Tuning a minibinder against a plant Arp2/3 subunit

The starting design is a 94-residue minibinder that lays its fifth strand along the N-terminal stretch of its target, a sequence from the Arp2/3 complex 41 kDa subunit of flowering plants (Mesangiospermae). All structures and binding changes here come from a computer's assessment of predicted interfaces, not from measurement.

Target sequence: MAAIAVHQFAQCITCHAWSPDQTMVAFCPNNTEVHIYRFSLDKWERVHVLQKHDQIVSGIDWSASSNKIVTVSHDRNSYVWNQEGSEWVPTLVILRLNRAALCVQWSPKENKFAVGSGAKTVCICYYEQENNW

Starting design: SKREKIIINVGTKKKGKKAEYMTITLSINEKGLALLTIDKRGSVDLKPLEKVLKKIKIPNIASLLGDKYDKKLIDLLKKAPQVKSIVVFVRAPN

This is the structural model for those sequences.
């Protein structure tokens, strides 16, 4: 009978999201970074650290089918992260908020996301990956 | 997909005080990965759960969380025999 391992990757977190296949978790350890851990071969391993925000990351969502991560922060910015090979590449999406962002969620089509703030305000942000002018 | 999500509220709720409570969310995914999310406000006694958590090989969780637990979490963990790994997240206070 094998012992079940218990993991705590950080003393506390502000937000988290599971990958669609539920083998990875992204979380903010109460700072400006997002850490991504993967479970493989009965072990957890930190495989990425996303570093772009200037203040606490307050929301993360992992898209269900397009393998994108959106992060929002008290710095009132959001980033959409696309995985390119072994790296996650950020694209800044400017939020028009006068308060800190508190949460984020992809739309079902994954072409836009909603950001909640403390003033009962929701910002809908369209994300286009193409060179679409 | 079939995810089990269990929410246990442990709290103080009396007498013109700020609420002192803990919300414990346990979810187990199809890969046997369990997530224990703890949203804690104030001080909550976790000792009643320590003994049971040690039986299921979660010996350090009580020291990480501080205090007392509701027995319901332990009873529910016992019903999830396919668990391969448990991740504990503690939510930052506001």

Binder Ile86, Val88, Val90 and Ala92 form backbone hydrogen bonds along target Ala5, His7 and Ile13. Binder Phe89 sits among target Phe9, Ile13, His16, Val25 and Phe27, while the binder's third strand covers target Trp18, Phe39 and Trp44. Below, target residues are marked as such, and all others belong to the binder.

Problem. Val83 to Leu and Arg91 to Pro alter loop residues that rest on target Ile4 and Ile13, respectively. How does this variant fare?

Solution. Predicted affinity falls sharply, and no reliable complex emerges. Proline restricts the backbone and may disturb the pairing on either side of it, though Leu83 could also contribute.

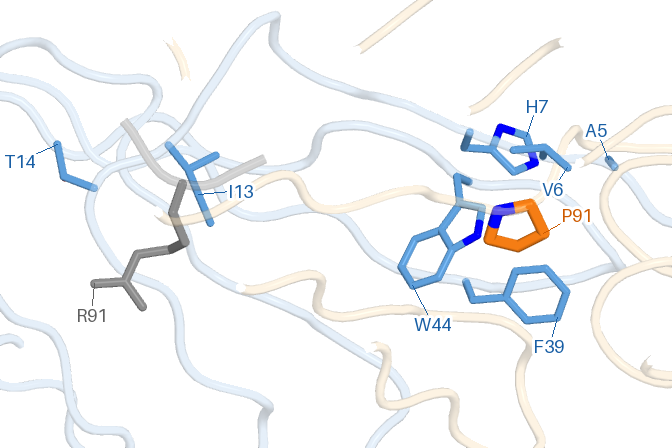
Arg91 to Pro is overlaid on the earlier pose, with the old side chain gray, the new one orange, and target residues including Ile13 and Thr14 blue. Dashes in these pictures mark polar contacts in a single prediction; some don't hold up in repeat predictions, and the text doesn't count them.

Problem. In the loops, Lys57 lies against target Ala3, and Lys84 grazes target Ile4 and Ala5. What follows from Lys57 to Arg with Lys84 to Ile?

Solution. The result is a large predicted loss, with the binder's placement uncertain. The pair removes a positive charge, but such light contacts do not explain the effect.

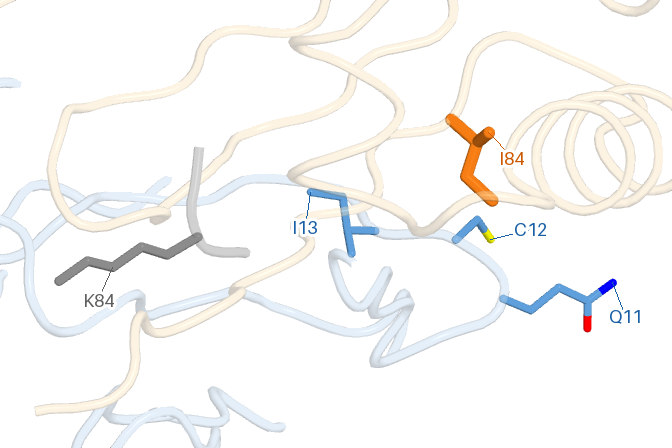
Lys84 to Ile is overlaid on the earlier pose, with target Gln11, Cys12 and Ile13.

Problem. Lys57 to Asn shortens the residue beside target Ala3. Val90 to Ser changes a fifth-strand residue that touches target Cys12 and pairs with target Ile13. What is expected?

Solution. The pair is expected to hurt badly and yields no dependable pose. Serine is less hydrophobic and favors strands less than valine, which may loosen the pairing.

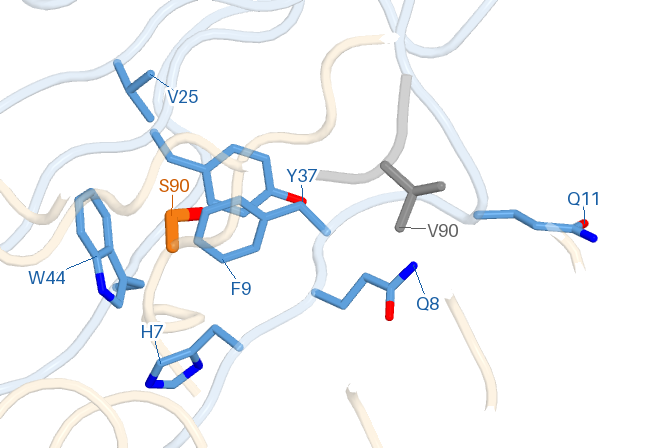
Val90 to Ser appears on the earlier pose, with target His7, Phe9 and Gln11.

Problem. Loop residue Lys31 touches target Thr23, while fifth-strand Ser85 meets target Phe39 and hydrogen-bonds to target Trp44. What do Lys31 to Gln and Ser85 to Thr do?

Solution. The variant greatly underperforms in silico and cannot be placed with confidence. Threonine keeps a hydroxyl, but its extra methyl may crowd the aromatic rings.

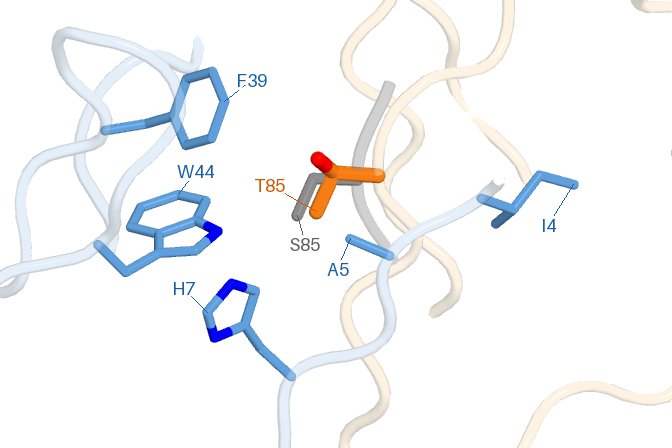
Ser85 to Thr is shown with target His7, Phe39 and Trp44.

Problem. Asn29 to Ser alters a second-strand residue bonded to the backbone of target Gln22. Phe89 to Tyr alters the ring beside target Ile13, Val25 and Phe27. Which way does the prediction move?

Solution. By the model, this variant is far less likely to bind, and its pose is unresolved. Burying a hydroxyl among nonpolar groups may be costly, as may shortening residue 29.

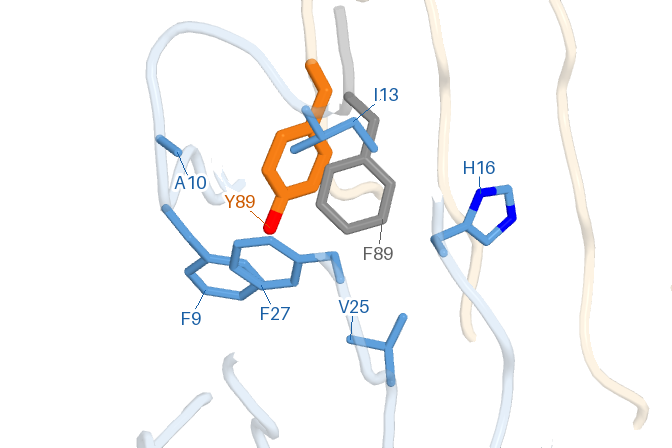
Phe89 to Tyr is shown with target Phe9, Ile13, His16, Val25 and Phe27.

Problem. Neither Lys71, in the second helix, nor Asn94, at the chain's end, touches the target steadily. What comes of Lys71 to Glu with Asn94 to Ser?

Solution. Predicted affinity drops steeply, leaving no trustworthy complex. The contacts offer no explanation, which suggests that the starting pose is easily upset.

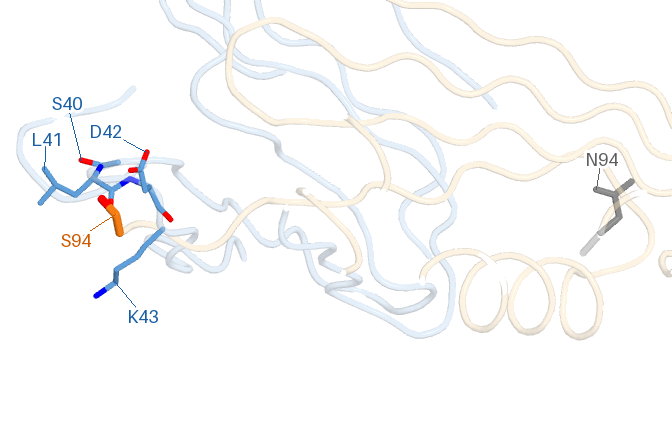
Asn94 to Ser appears on the earlier pose, with target Ser40, Leu41, Asp42 and Lys43.

Problem. Ser85 to Gln lengthens the hydrogen-bond partner of target Trp44, and Arg91 to Phe makes the residue on target Ile13 aromatic. How does the pair compare?

Solution. It brings a large predicted loss and no settled pose. Glutamine may be too long for serine's site, though its effect cannot be separated from that of Phe91.

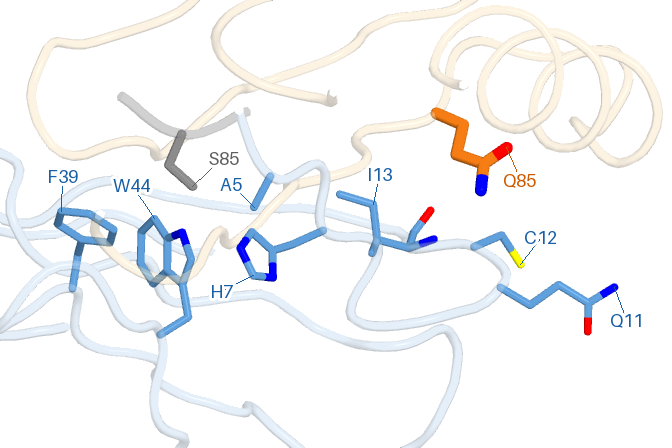
Ser85 to Gln is overlaid on the earlier pose, with target His7, Phe39 and Trp44.

Problem. Val83 touches target Ile4, and fifth-strand Ile86 lies across target Ile4 and Val6. What happens with Val83 to Ala and Ile86 to Val?

Solution. The variant underperforms badly in silico, with no reliable placement. Both substitutions trim carbon from the same hydrophobic patch, plausibly leaving it poorly covered.

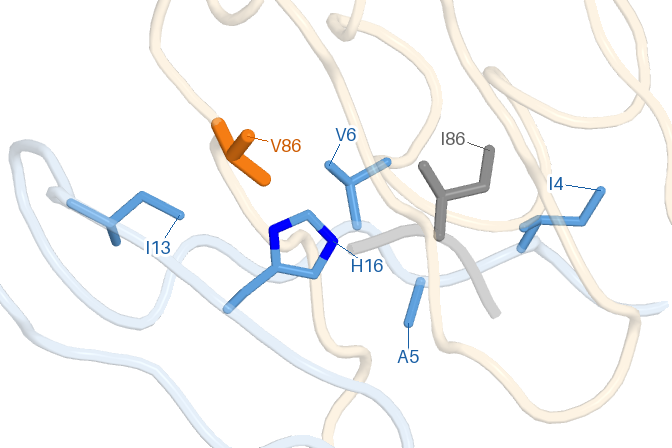
Ile86 to Val appears on the earlier pose, with target Ile4, Ala5 and Val6.

Problem. Thr37 to Glu puts a charge on a third-strand residue that brushes target His16. Ile58 to Ala trims a loop residue resting on target Val6. What is the effect?

Solution. Predicted affinity rises, and both substitutions carry forward in the best design so far. Glu37 still only brushes target His16, Ala58 has no steady contact, and Ala92 now also reaches target Asn30. The benefit may come from a small resettling of the binder, since neither new side chain explains it directly.

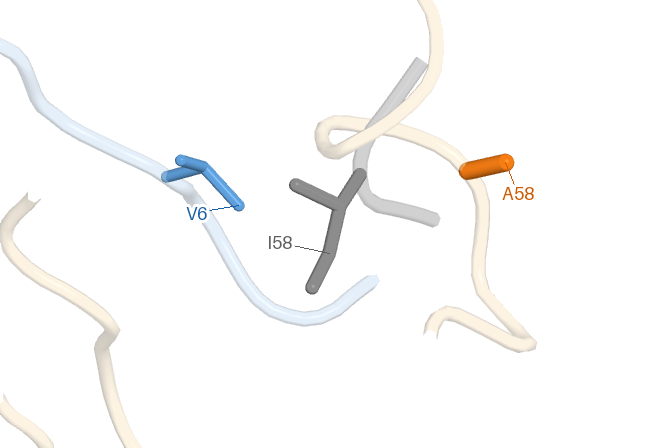
Ile58 to Ala is shown with target Val6.

Problem. Fifth-strand Val87 sits against target Phe9 and Trp44. Loop residue Ala92 touches target Cys12 and Asn30 and pairs with target Ile13. How do Val87 to Leu and Ala92 to Tyr fare?

Solution. They are expected to hurt greatly, and the complex becomes uncertain. Both add bulk where the fit may already be close.

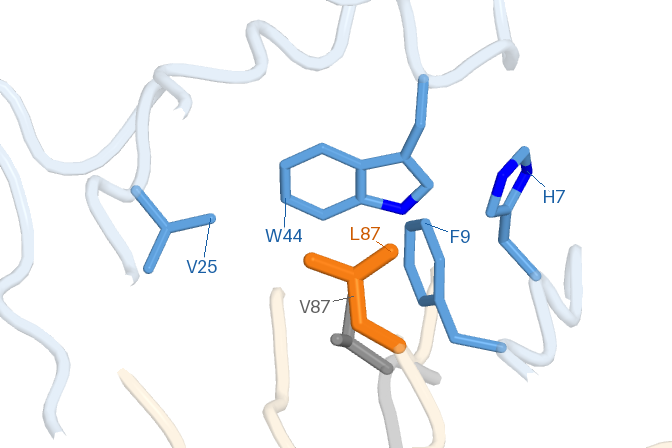
Val87 to Leu is shown with target His7, Phe9, Val25 and Trp44.

Problem. Lys84 now lies on target Phe39, and Asn94 skims target Thr14. What do Lys84 to Phe and Asn94 to Gln bring?

Solution. The predicted loss is large, with no dependable pose. Both hydrophobic replacements of Lys84 accompany losses, hinting that this loop prefers a polar residue, though neither comes alone.

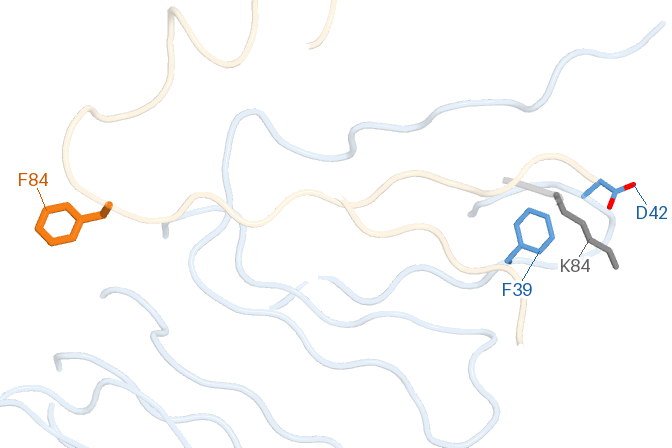
Lys84 to Phe is overlaid on the earlier pose, with target Phe39 and Asp42.

Problem. Ile56 to Met changes a loop residue now on target Val6. Phe89 to Gln replaces the ring among target Ile13, His16, Val25 and Phe27. What does the model predict?

Solution. It finds the variant far less likely to bind and cannot place it securely. A polar amide probably fills this largely nonpolar pocket poorly.

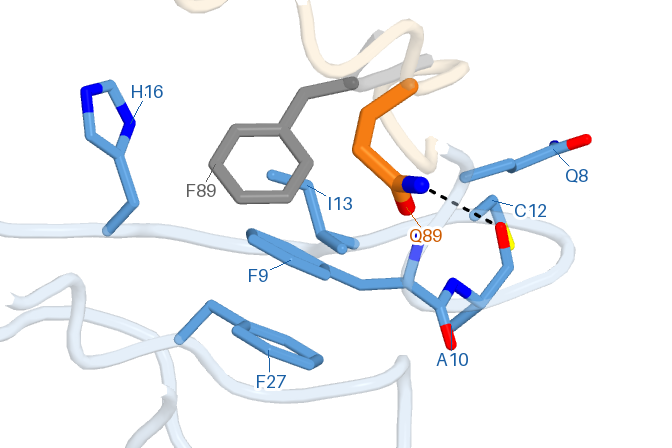
Phe89 to Gln is shown with target Phe9, Ile13, His16 and Phe27.

Problem. Ile56 and Ile86 both touch target Val6, and Ile86 also meets target Ile4. What results from Ile56 to Arg with Ile86 to Met?

Solution. Predicted affinity falls a long way, and no clear pose remains. A charge may sit poorly on this patch, and flexible methionine lacks isoleucine's strand-favoring branch.

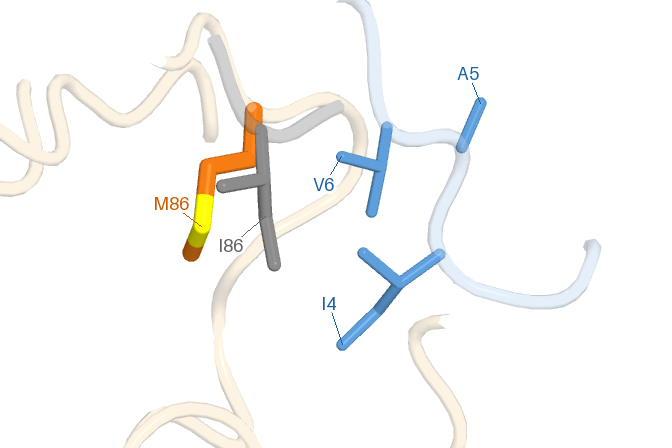
Ile86 to Met is shown with target Ile4, Ala5 and Val6.

Problem. Ser85 now hydrogen-bonds to target His7 and Trp44, while fifth-strand Val88 pairs with the backbone of target His7. How do Ser85 to Val and Val88 to Asn perform?

Solution. They underperform heavily in silico, without a credible complex. Valine cannot make serine's side-chain bonds, and asparagine is a poor strand former, so either could be responsible.

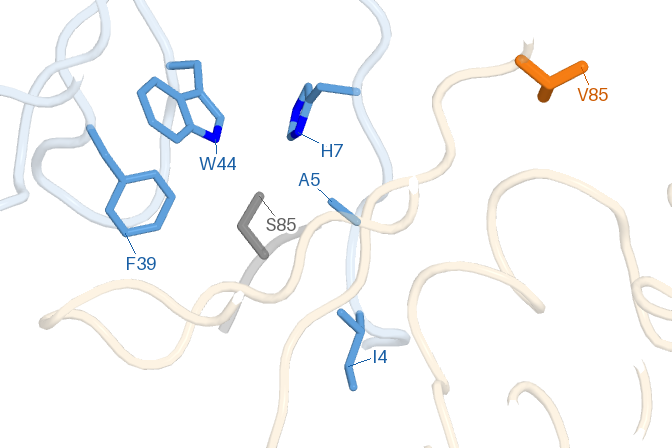
Ser85 to Val appears on the earlier pose, with target His7, Phe39 and Trp44.

Problem. Asn60 to Ile changes a fourth-strand residue with no lasting target contact. Asn94 to Ser shortens the residue skimming target Thr14. What is expected?

Solution. This is a large predicted gain, and the variant becomes the best design so far. Neither new residue touches the target steadily, but the pose shifts. Ser27 and the backbone of Asn29 now hydrogen-bond to target Gln22, which Glu30 and Lys31 release, and the Asn29 side chain switches to the backbone of target Asp21.

Isoleucine may firm up the fourth strand and so reseat the binder. Ser94 also occurs in an earlier losing variant, but with a different partner, so neither substitution can take sole credit.

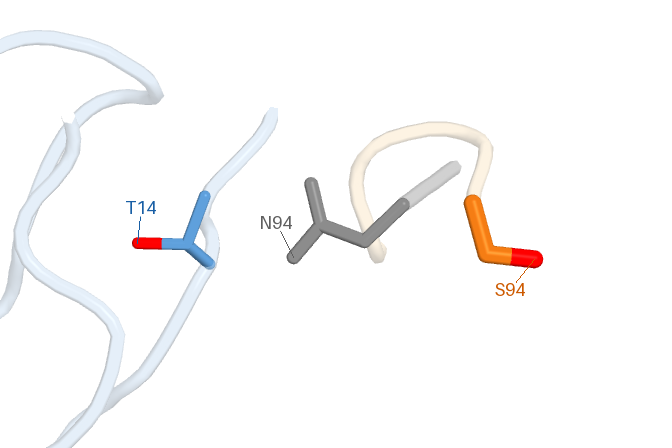
Asn94 to Ser is shown with target Thr14.

Problem. Third-strand Leu35 lies against target Trp18 and Gln22, and fourth-strand Ser63 touches and hydrogen-bonds to target Trp18. What follows from Leu35 to Asn with Ser63 to Ile?

Solution. The pair is expected to hurt. Asn35 hydrogen-bonds to target Gln22, and Glu37 to target His16 and Trp18, while Ile63 touches that tryptophan without a bond. Meanwhile Ile61 leaves target Trp18, Tyr69 leaves target Val6, and Asn29 loses its backbone bond to target Gln22. The new polar contacts apparently fail to repay what is lost.

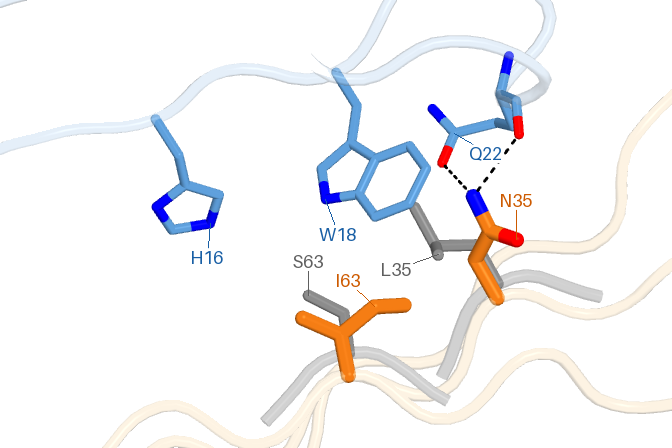
Leu35 to Asn and Ser63 to Ile are shown with target His16, Trp18 and Gln22.

Problem. Ser1 to Trp enlarges a terminal residue with no steady contact. Ile86 to Phe enlarges one that covers target Ile4 and Val6 and pairs with target Ala5 and His7. How does this compare?

Solution. The variant is less likely to bind, by the model. Trp1 finds no steady partner, and Phe86 keeps the packing but loses the backbone bond to target Ala5. The ring may pry the paired chains slightly apart.

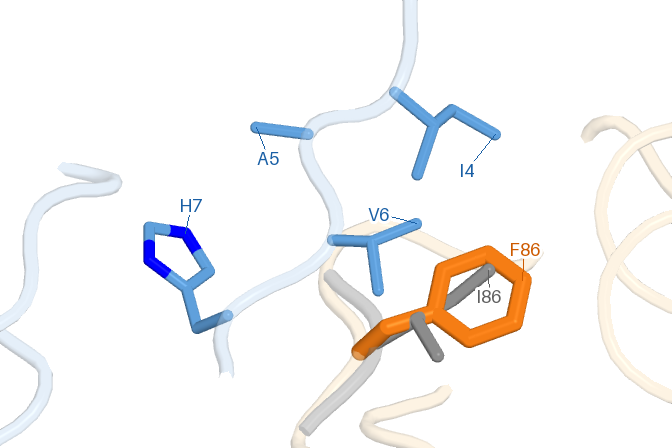
Ile86 to Phe is shown with target Ile4, Ala5, Val6 and His7.

Problem. Second-strand Ser27 hydrogen-bonds to target Gln22, and Lys78, in the second helix, grazes target Ile4 and Val6. What do Ser27 to His and Lys78 to Val do?

Solution. Predicted affinity is about level, and neither substitution is kept. His27 rests against target Gln22 without the bond, and Val78 remains peripheral. The serine's bond thus seems replaceable.

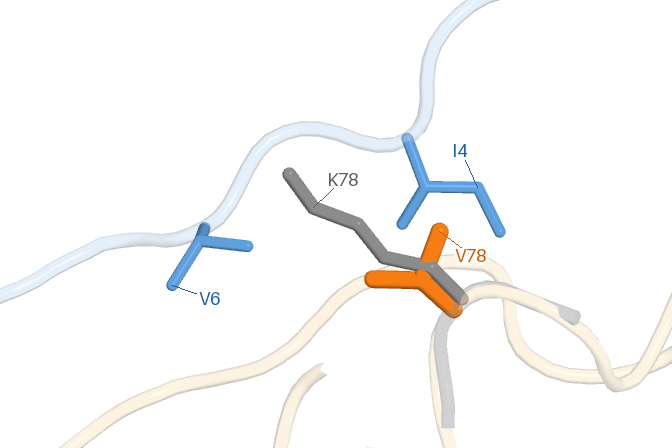
Lys78 to Val is shown with target Ile4 and Val6.

Problem. Ser1 to Gly changes the free terminus, and Tyr69 to Pro changes a loop residue lying on target Val6. What happens?

Solution. The variant performs about the same in silico and is not carried forward. Gly1 makes no steady contact, and Pro69 only brushes target Gln8. The tyrosine may be dispensable because other residues also cover target Val6.

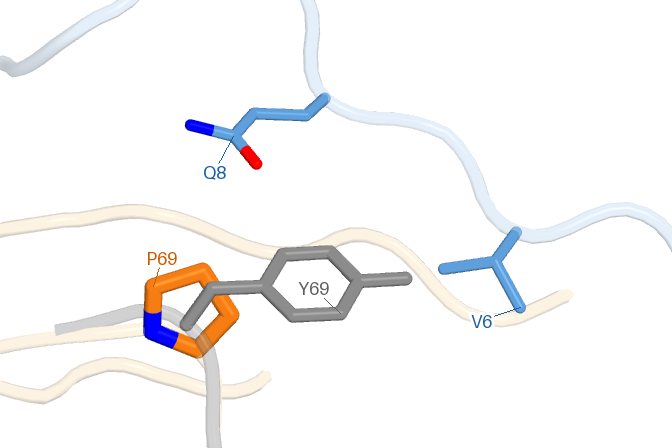
Tyr69 to Pro is shown with target Val6 and Gln8.

The best design overall carries Thr37 to Glu, Ile58 to Ala, Asn60 to Ile and Asn94 to Ser. It far outperforms the start in silico, and its interface is predicted with confidence.

Final design: SKREKIIINVGTKKKGKKAEYMTITLSINEKGLALLEIDKRGSVDLKPLEKVLKKIKAPIIASLLGDKYDKKLIDLLKKAPQVKSIVVFVRAPS

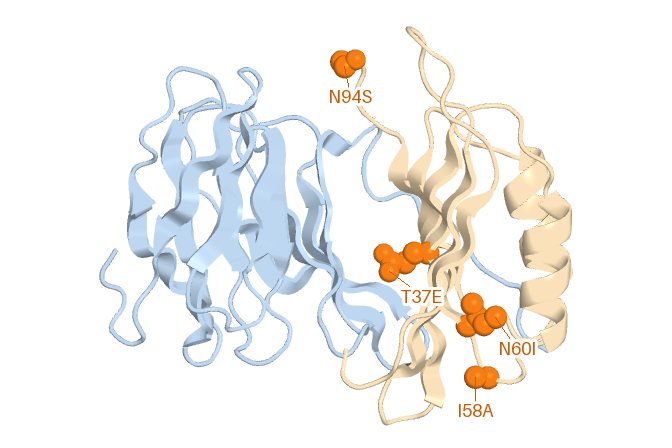
The final complex shows the target in pale blue and the binder in pale orange, with side chains that differ from the start as orange spheres.

Against this target, the predictions favor a strand and adjoining loop that pair with target Ala5, His7 and Ile13 through binder positions 86, 88, 90 and 92. They favor branched hydrophobic residues along it, with Val83 and Ile86 on target Ile4 and Val87 on target Phe9 and Trp44. Phenylalanine suits position 89, in the pocket of target Ile13, His16, Val25 and Phe27. Small residues suit positions 85 and 92: serine bonding to target Trp44, and alanine beside target Cys12.

Beyond that strand, the favored design covers target Trp18 with hydrophobic Leu35 and Ile61 and hydrogen-bonding Ser63, and meets target Asp21 and Gln22 with polar Asn29. Positions 1, 27, 69 and 78 appear tolerant, and the predicted gains come from changes outside the paired strand. Because the substitutions come in pairs, each preference is an inference. With that caution, the predictions argue against polar groups at 89, added bulk at 85, 87 or 92, reshaping Ile86, poor strand formers in the paired segment, and trading the packing on target Trp18 for extra hydrogen bonds.